# Mutating a minibinder against a DinB family protein

The target was a DinB family protein from the Bacteroidota/Chlorobiota group.

Target sequence: MAEITDVSKKHLAYGDLENELAITRRLLERVPEDKFDWKPHEKSFSLGTLAFHIANLLFWQKMSLTESDFDLASSPPPEKGGNLPGKEDLLAIFDKNVDEVRAVLASTDEDVLAEPWTLRHGENALFTSPKADVLRRFGISHMIHHRGQLSLYLRLLDVPVPNIYGPTADER

Starting binder: SKELKEVDIYVKREGGKLKLTIELEFEDDDGEETTDETTYIYENTDDDDVYDAADFIMFVLAAVSDKPVSVYFDGKEYVDV

Predicted complex (target, then binder):
């Protein structure tokens, strides 16, 4: 067994990714498509908006790994086009993004993870951090955060909540 | 050169289109404040474009989460994220 001090930089940055993706998919599978417009509060995003954002977080993770920056002044927002997302579309989006991020990470050296990524507006840097930090904080931790919101949405809607980091009232 | 101080985001339905404006307030080393903005146009206002706009906004908010941010959809203040 390797000693605890031999933990690779990749393991620290995204070693939990596969487990967290599996948990997230279980929650997305429970989203009731007929409730996409439902909100817990007027100031909250709707269920559909939250679920779509969770499914698309990995697109942003892929972009931050493969690009050096995103320029608000000259970059169009990513186009999605097409019909209002249904549950099958939601899961297809998630699965596509997962496959793409897995492929990118398989070809990403540890040195790339140390390179900076920048959100900017023209010449003005708004935020710069190592790609590992972006992936860890805004990809994986952000997915877990929103997934926590989603599990509460499901509870409020009387939808059974799947096992997350252990049993729930609905699932052992 | 400049330091970002505040982000305001507006989403409005106008003329059959969905307009997303990101307004950025900066302060330079002399304490002078300036405002820059960029506007994105979604060519129709169907619900898919609303989802895309909200997803993009949340991406931006994550990257600037240490700044004061206000988000407005059709004039209503929004959101806890």
């Amino acid at each position: 067994m390797a000693e605890i001090t031999d933990v690779s930089k990749k393991h620290l940055a995204y070693g939990d990714l596969e487990n967290e993706l599996a948990i997230t998919r279980r929650l997305l599978e429970r989203v009731p498509e007929d409730k996409f417009d439902w909100k817990p509060h007027e100031k909250s995003f709707s269920l559909g908006t939250l679920a779509f954002h969770i499914a698309n977080l990995l697109f942003w993770q892929k972009m931050s790994l493969t690009e050096s920056d995103f320029d608000l002044a000259s970059s169009p927002p990513p186009e999605k086009g097409g019909n209002l997302p249904g549950k099958e579309d939601l899961l297809a989006i998630f699965d596509k993004n997962v496959d793409e991020v897995r492929a990118v990470l398989a070809s990403t050296d540890e040195d790339v993870l140390a390179e900076p990524w920048t959100l900017r507006h023209g010449e003005n840097a708004l935020f710069t951090s190592p790609k590992a930090d972006v992936l860890r904080r805004f990809g994986i931790s952000h997915m877990i955060h929103h997934r926590g919101q989603l599990s509460l949405y499901l509870r409020l809607l009387d939808v059974p909540v799947p096992n997350i980091y252990g049993p729930t009232a609905d699932e052992r | 050169s400049k330091e970002l101080k505040e982000v305001d985001i507006y989403v409005k339905r106008e003329g059959g289109k969905l307009k997303l404006t990101i307004e950025l307030e900066f302060e330079d080393d002399d304490g002078e404040e300036t405002t820059d903005e960029t506007t994105y146009i979604y060519e129709n206002t169907d619900d898919d474009d609303v989802y895309d706009a909200a997803d993009f906004i949340m991406f931006v908010l994550a990257a600037v989460s240490d700044k004061p941010v206000s988000v407005y959809f059709d004039g209503k203040e929004y959101v806890d994220v």

Every structure and outcome here was a computational prediction, not a laboratory measurement.

## D36E and F59E

For D36E and F59E, predicted binding was lower than for the starting binder, which remained the reference. On the binder's third strand, E36 hydrogen-bonded to target H121 and N124, where D36 had only packed against H121. In its helix, F59 had nestled against target W60, M63 and W117; E59 hydrogen-bonded to H142 instead, and the binder shifted. A carboxylate probably suited that hydrophobic patch poorly.

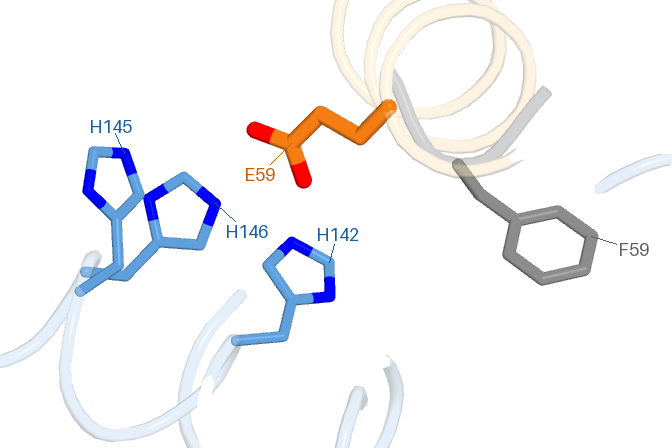
F59E near target H142, H145 and H146, with the old binder overlaid on the new pose, old side chain gray, new orange and target residues blue. Here and below, any dashes link polar atoms that lie close in one sampled model; only those that persist from model to model count as bonds in the text.

## D36W and D80E

D36W and D80E made modelled binding deteriorate sharply. D36 had touched target H121, and D80, in the binder's tail, had paired backbones with target K43. The candidate could not be placed reliably, so the cause stayed unclear.

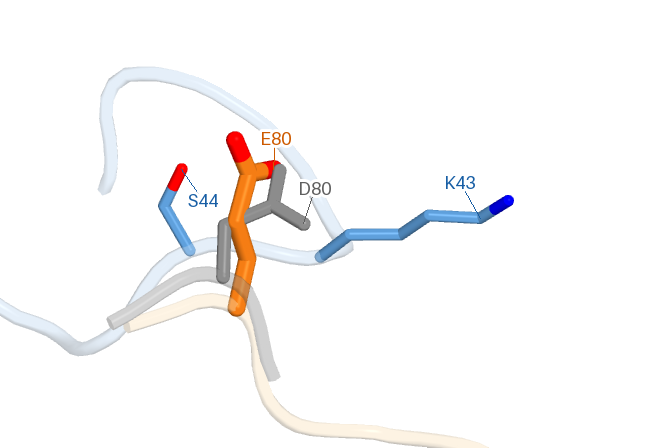
D80E with target K43 and S44.

## K2Y and Y78K

With K2Y and Y78K in place, predicted binding was much weaker. Near the binder's N terminus, Y2 firmed up a marginal contact with target N124. In the tail, Y78 had hydrogen-bonded to target K39 and leaned on F45, whereas K78 only grazed K43. Binder D55 and F59 also lost some packing.

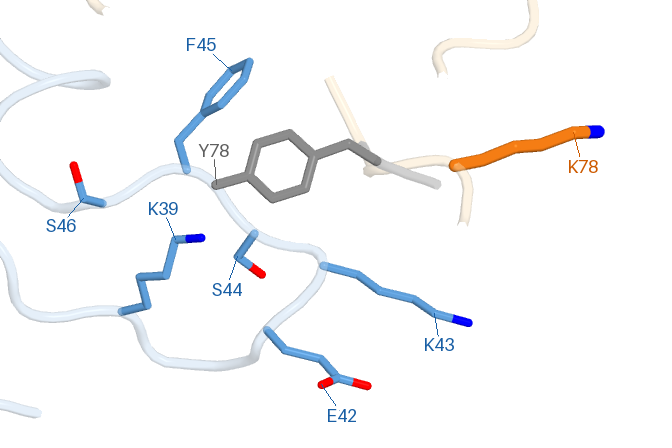
Y78K with target K39 and E42 through S46.

## L4P and V60E

For L4P and V60E, computed binding was far lower, with no dependable pose. Binder L4 had rested on target L126, and V60 had brushed target L72 and L119. Proline could have disrupted the first strand, and glutamate put charge in greasy surroundings; either might have been responsible.

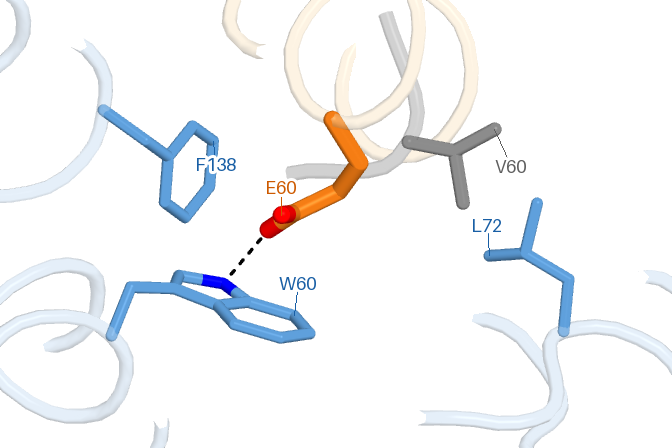
V60E with target W60, L72 and F138.

## Y51F, M58I and Y78N

Y51F, M58I and Y78N greatly reduced predicted binding. From the binder's helix, Y51 had covered target G48, T49, F52, L84 and P85; in the shifted pose, F51 reached only F45. I58 lost methionine's contacts with target F45 and H53, and N78 gave up target K39 and F45. The losses were too widespread to blame on one mutation.

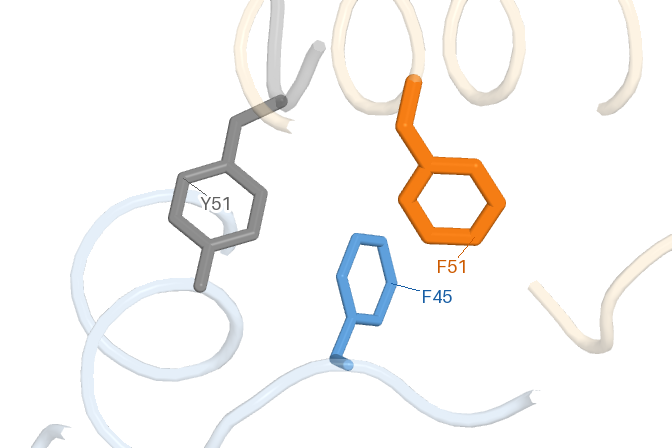
Y51F near target F45, with the old binder overlaid on the new pose.

## Y40F and D80S

With Y40F and D80S, modelled binding was weaker than the reference's. On the third strand, F40 still lay against target P76 and P77 but lacked the hydroxyl to bond with the L72 backbone. S80 lost the backbone pairing with target K43, and binder D55 its hydrogen bond to target W60.

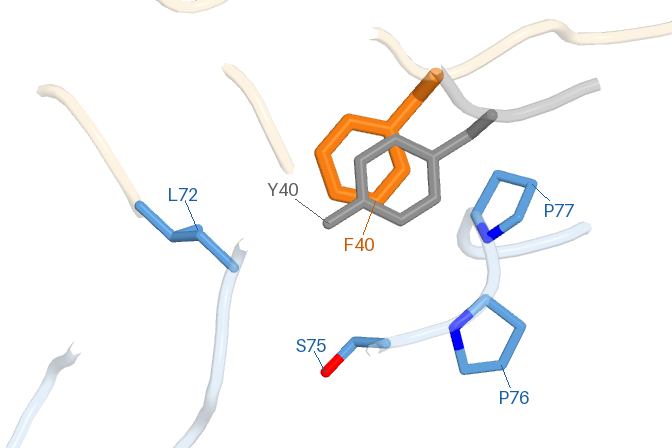
Y40F with target L72, S75, P76 and P77.

## F59L and F73I

For F59L and F73I, predicted binding was much lower. L59 kept target W60 but traded M63 and W117 for F70, L119 and F138. Position 73, on the fourth strand, made no steady target contact either way. Hydrophobicity alone may have been insufficient at 59, although I73 could have disturbed the binder's own fold.

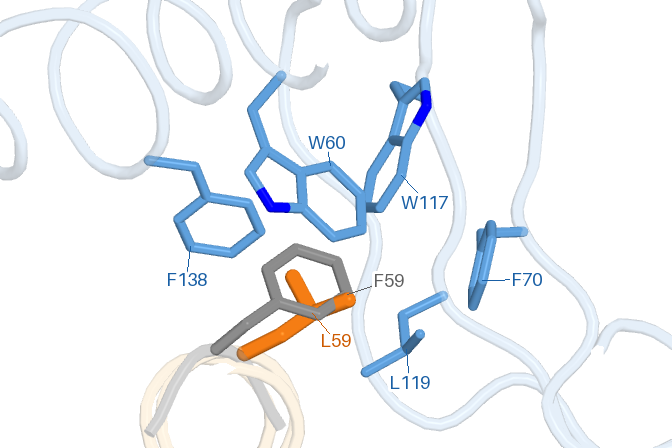
F59L with target W60, F70, W117, L119 and F138, the old binder overlaid on the new pose.

## D48A and F56Y

Under D48A and F56Y, computed binding deteriorated. Early in the binder's helix, D48 had hydrogen-bonded to the backbone of target L84; A48 merely touched N83. Y56 retained phenylalanine's packing on target W60, F70 and P77, while binder D55 lost packing on W60. These changes did not single out a cause.

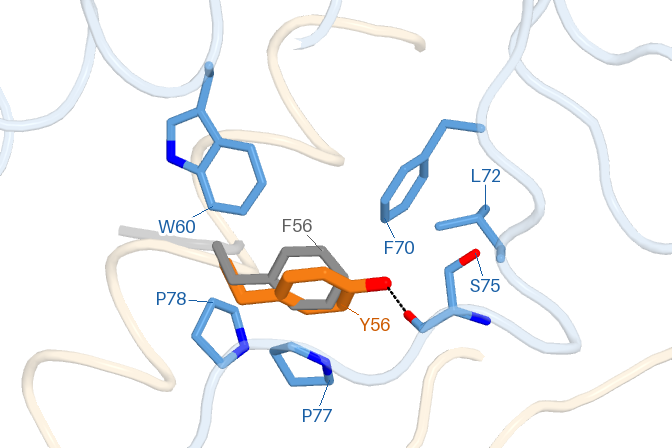
F56Y with target W60, F70, L72, P77 and P78.

## A62M and D80A

With A62M and D80A in place, predicted binding was weaker. Late in the helix, M62 kept alanine's contact with target F138 and added a backbone hydrogen bond to R137, but A80 let go of target K43. The binder moved, pulling its Y51 off target G48 and F52, perhaps to accommodate the longer methionine.

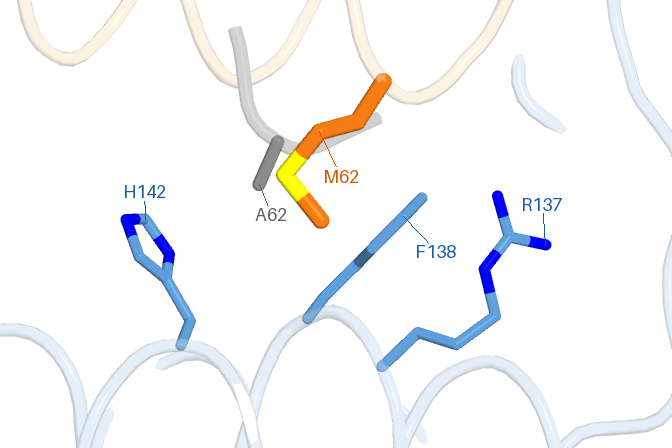
A62M with target R137, F138 and H142.

## D48A and Y78K

For D48A and Y78K, predicted binding held about steady, and the reference was kept. A48 again lost the bond to target L84. This time K78 hydrogen-bonded to the backbones of target E42 and S44, despite the like charge of K39 nearby. Both mutations were evidently tolerable in this pairing, a warning against blaming them for the earlier declines.

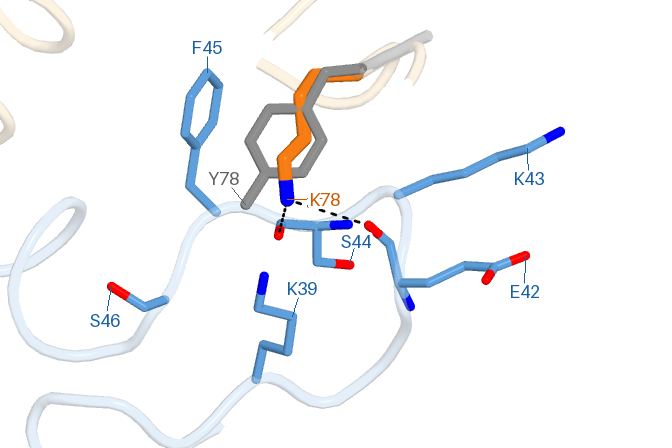
Y78K with target K39 and E42 through S46.

## D48L, Y51L and D55T

D48L, Y51L and D55T cut modelled binding severely. L48 still touched target L84, without the hydrogen bond, but L51 lost tyrosine's whole footprint. Mid-helix, D55 had hydrogen-bonded to target H53 and W60; T55 only skimmed F45. The binder shifted, plausibly because its helix had lost both anchors.

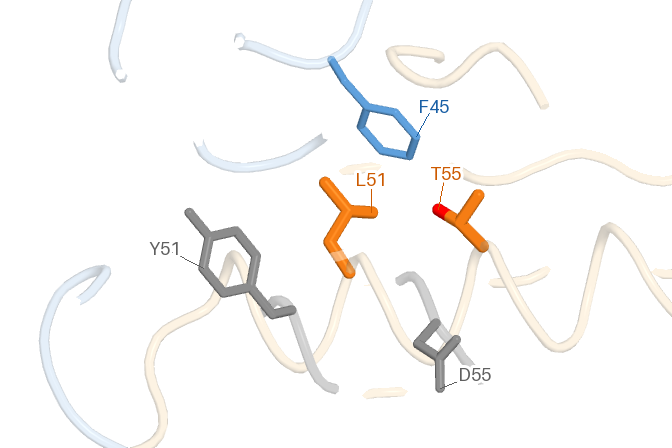
D55T and Y51L near target F45, with the old binder overlaid on the new pose.

## D49T, F56Y and Y78M

With D49T, F56Y and Y78M, predicted binding was stronger, and this candidate became the reference. Y56 added target P78 to its packing on W60, F70 and P77, and binder V60 settled against target L72. Helix position 49 stayed off the target, while M78 only brushed target K39 and E42 through S44, forfeiting tyrosine's hydrogen bond. Fuller packing may have helped, but F56Y had also appeared in a weaker candidate and could not take sole credit.

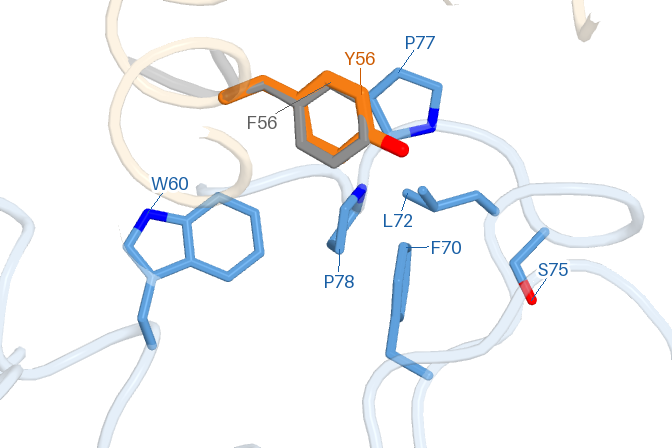
F56Y with target W60, F70, L72, P77 and P78.

## A63V and V71L

For A63V and V71L, predicted binding was higher again, and both were carried into the new reference. Late in the helix, A63 had touched only target L119; V63 also reached F127 and F138. On the fourth strand, L71 met target F45, which valine had not steadily reached. Each slightly larger side chain seemed to fill spare hydrophobic space.

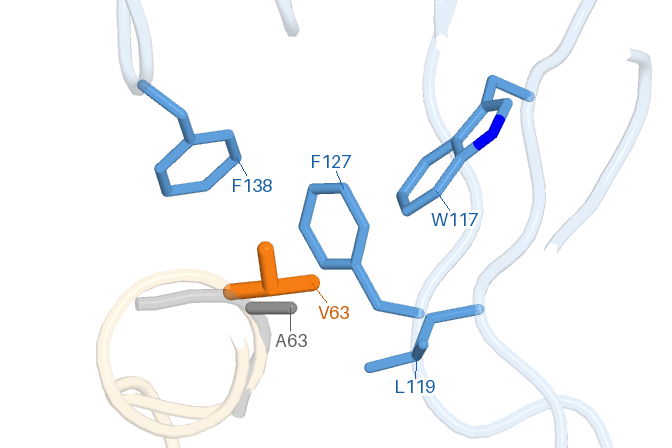
A63V with target W117, L119, F127 and F138.

## D47P and D55S

D47P and D55S made computed binding deteriorate steeply against this reference. P47, early in the helix, removed a like-charge encounter with target D37. But D55 had hydrogen-bonded to target H53 and W60 and now also formed a salt bridge with K80, whereas S55 scarcely reached H53 and N56. Losing that network probably outweighed any relief.

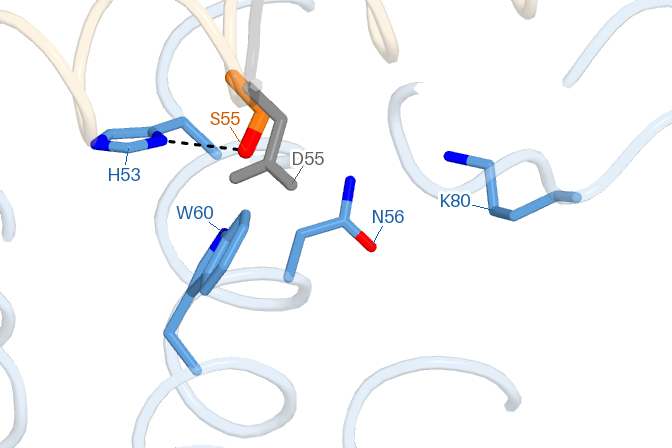
D55S with target H53, N56, W60 and K80.

## D55M and V63F

With D55M and V63F in place, predicted binding was far weaker. M55 packed against target H53 and N56 but replaced none of aspartate's polar bonds. F63 extended valine's contacts to target W117 and V134, yet binder Y56 left target W60 and binder L71 left target F45. The extra bulk brought no evident compensation.

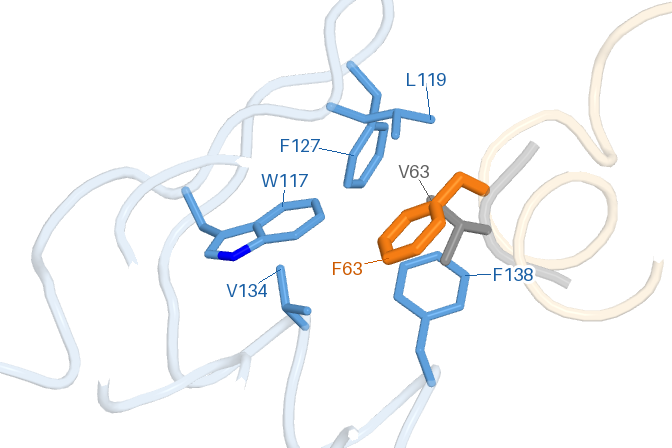
V63F with target W117, L119, F127, V134 and F138.

## T38F and F59I

For T38F and F59I, modelled binding was much lower, and no trustworthy pose emerged. On the third strand, T38 had hydrogen-bonded to target H121 and the L72 backbone, which a phenyl ring cannot do. I59 removed the ring that had sat against target W60, M63 and W117. Either loss could have mattered.

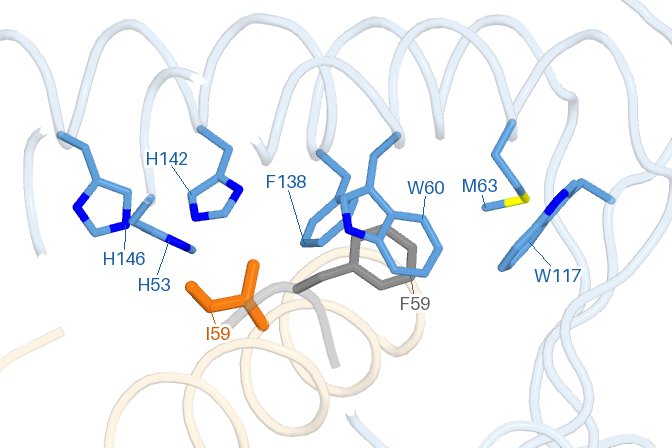
F59I with target residues including W60, M63, W117 and F138.

## L24F, Y40F and D55S

L24F, Y40F and D55S lowered predicted binding drastically. On the second strand, F24 added target L72 to leucine's contacts with H121 and L126, and F40 stayed on target P76 and P77. S55 again forfeited aspartate's polar network, the likeliest culprit, and the pose shifted.

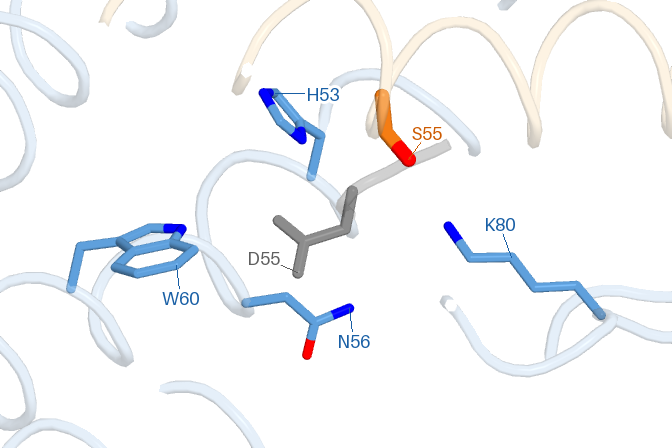
D55S with target H53, N56, W60 and K80.

## Y51W, A62M and V63L

With Y51W, A62M and V63L, computed binding was far weaker. Of tyrosine's target partners G48, T49, F52 and L84, W51 kept only T49. M62 added target F138 to H142, while L63 lost target F127. The binder moved and its D55 lost the hydrogen bond to target W60, suggesting that the enlarged helix face no longer seated properly.

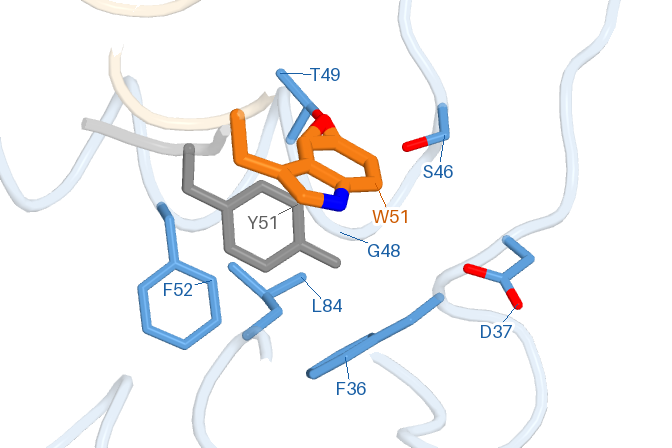
Y51W with target residues including G48, T49, F52 and L84.

## What the target wants from a binder

The best design carried D49T, F56Y, A63V, V71L and Y78M, and was predicted to bind far better than the start, with a confidently modelled interface.

Final binder: SKELKEVDIYVKREGGKLKLTIELEFEDDDGEETTDETTYIYENTDDDTVYDAADYIMFVLAVVSDKPVSLYFDGKEMVDV

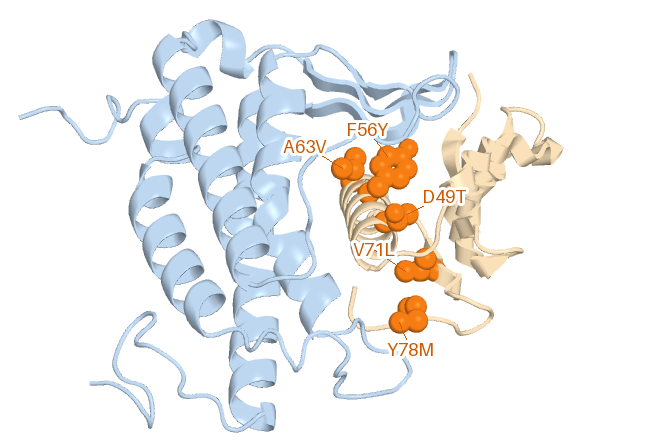
The final complex, target pale blue and binder pale orange, with mutated side chains as orange spheres.

The predictions favored keeping three anchors on the binder's helix: Y51 against target G48, T49, F52 and L84; the D55 carboxylate against target H53, W60 and K80; and the F59 ring against target W60, M63 and W117. Every candidate replacing one fared worse, though always alongside other mutations.

Around these, they favored an aromatic at 56 facing target W60, F70 and P77, and modest hydrophobic growth, with valine at 63 facing target L119, F127 and F138 and leucine at 71 on target F45. The binder's strands contributed L4, L24 and F26 on target L126, hydrogen bonds from T38, and Y40 on target P76 and P77. Its tail held the target's K43 and S44, and candidates replacing D80 all declined.

The predictions argued against charge at binder positions 59 and 60, proline in the first strand, and anything bulkier than alanine at 62 or valine at 63. New contacts seldom paid when the helix anchors loosened.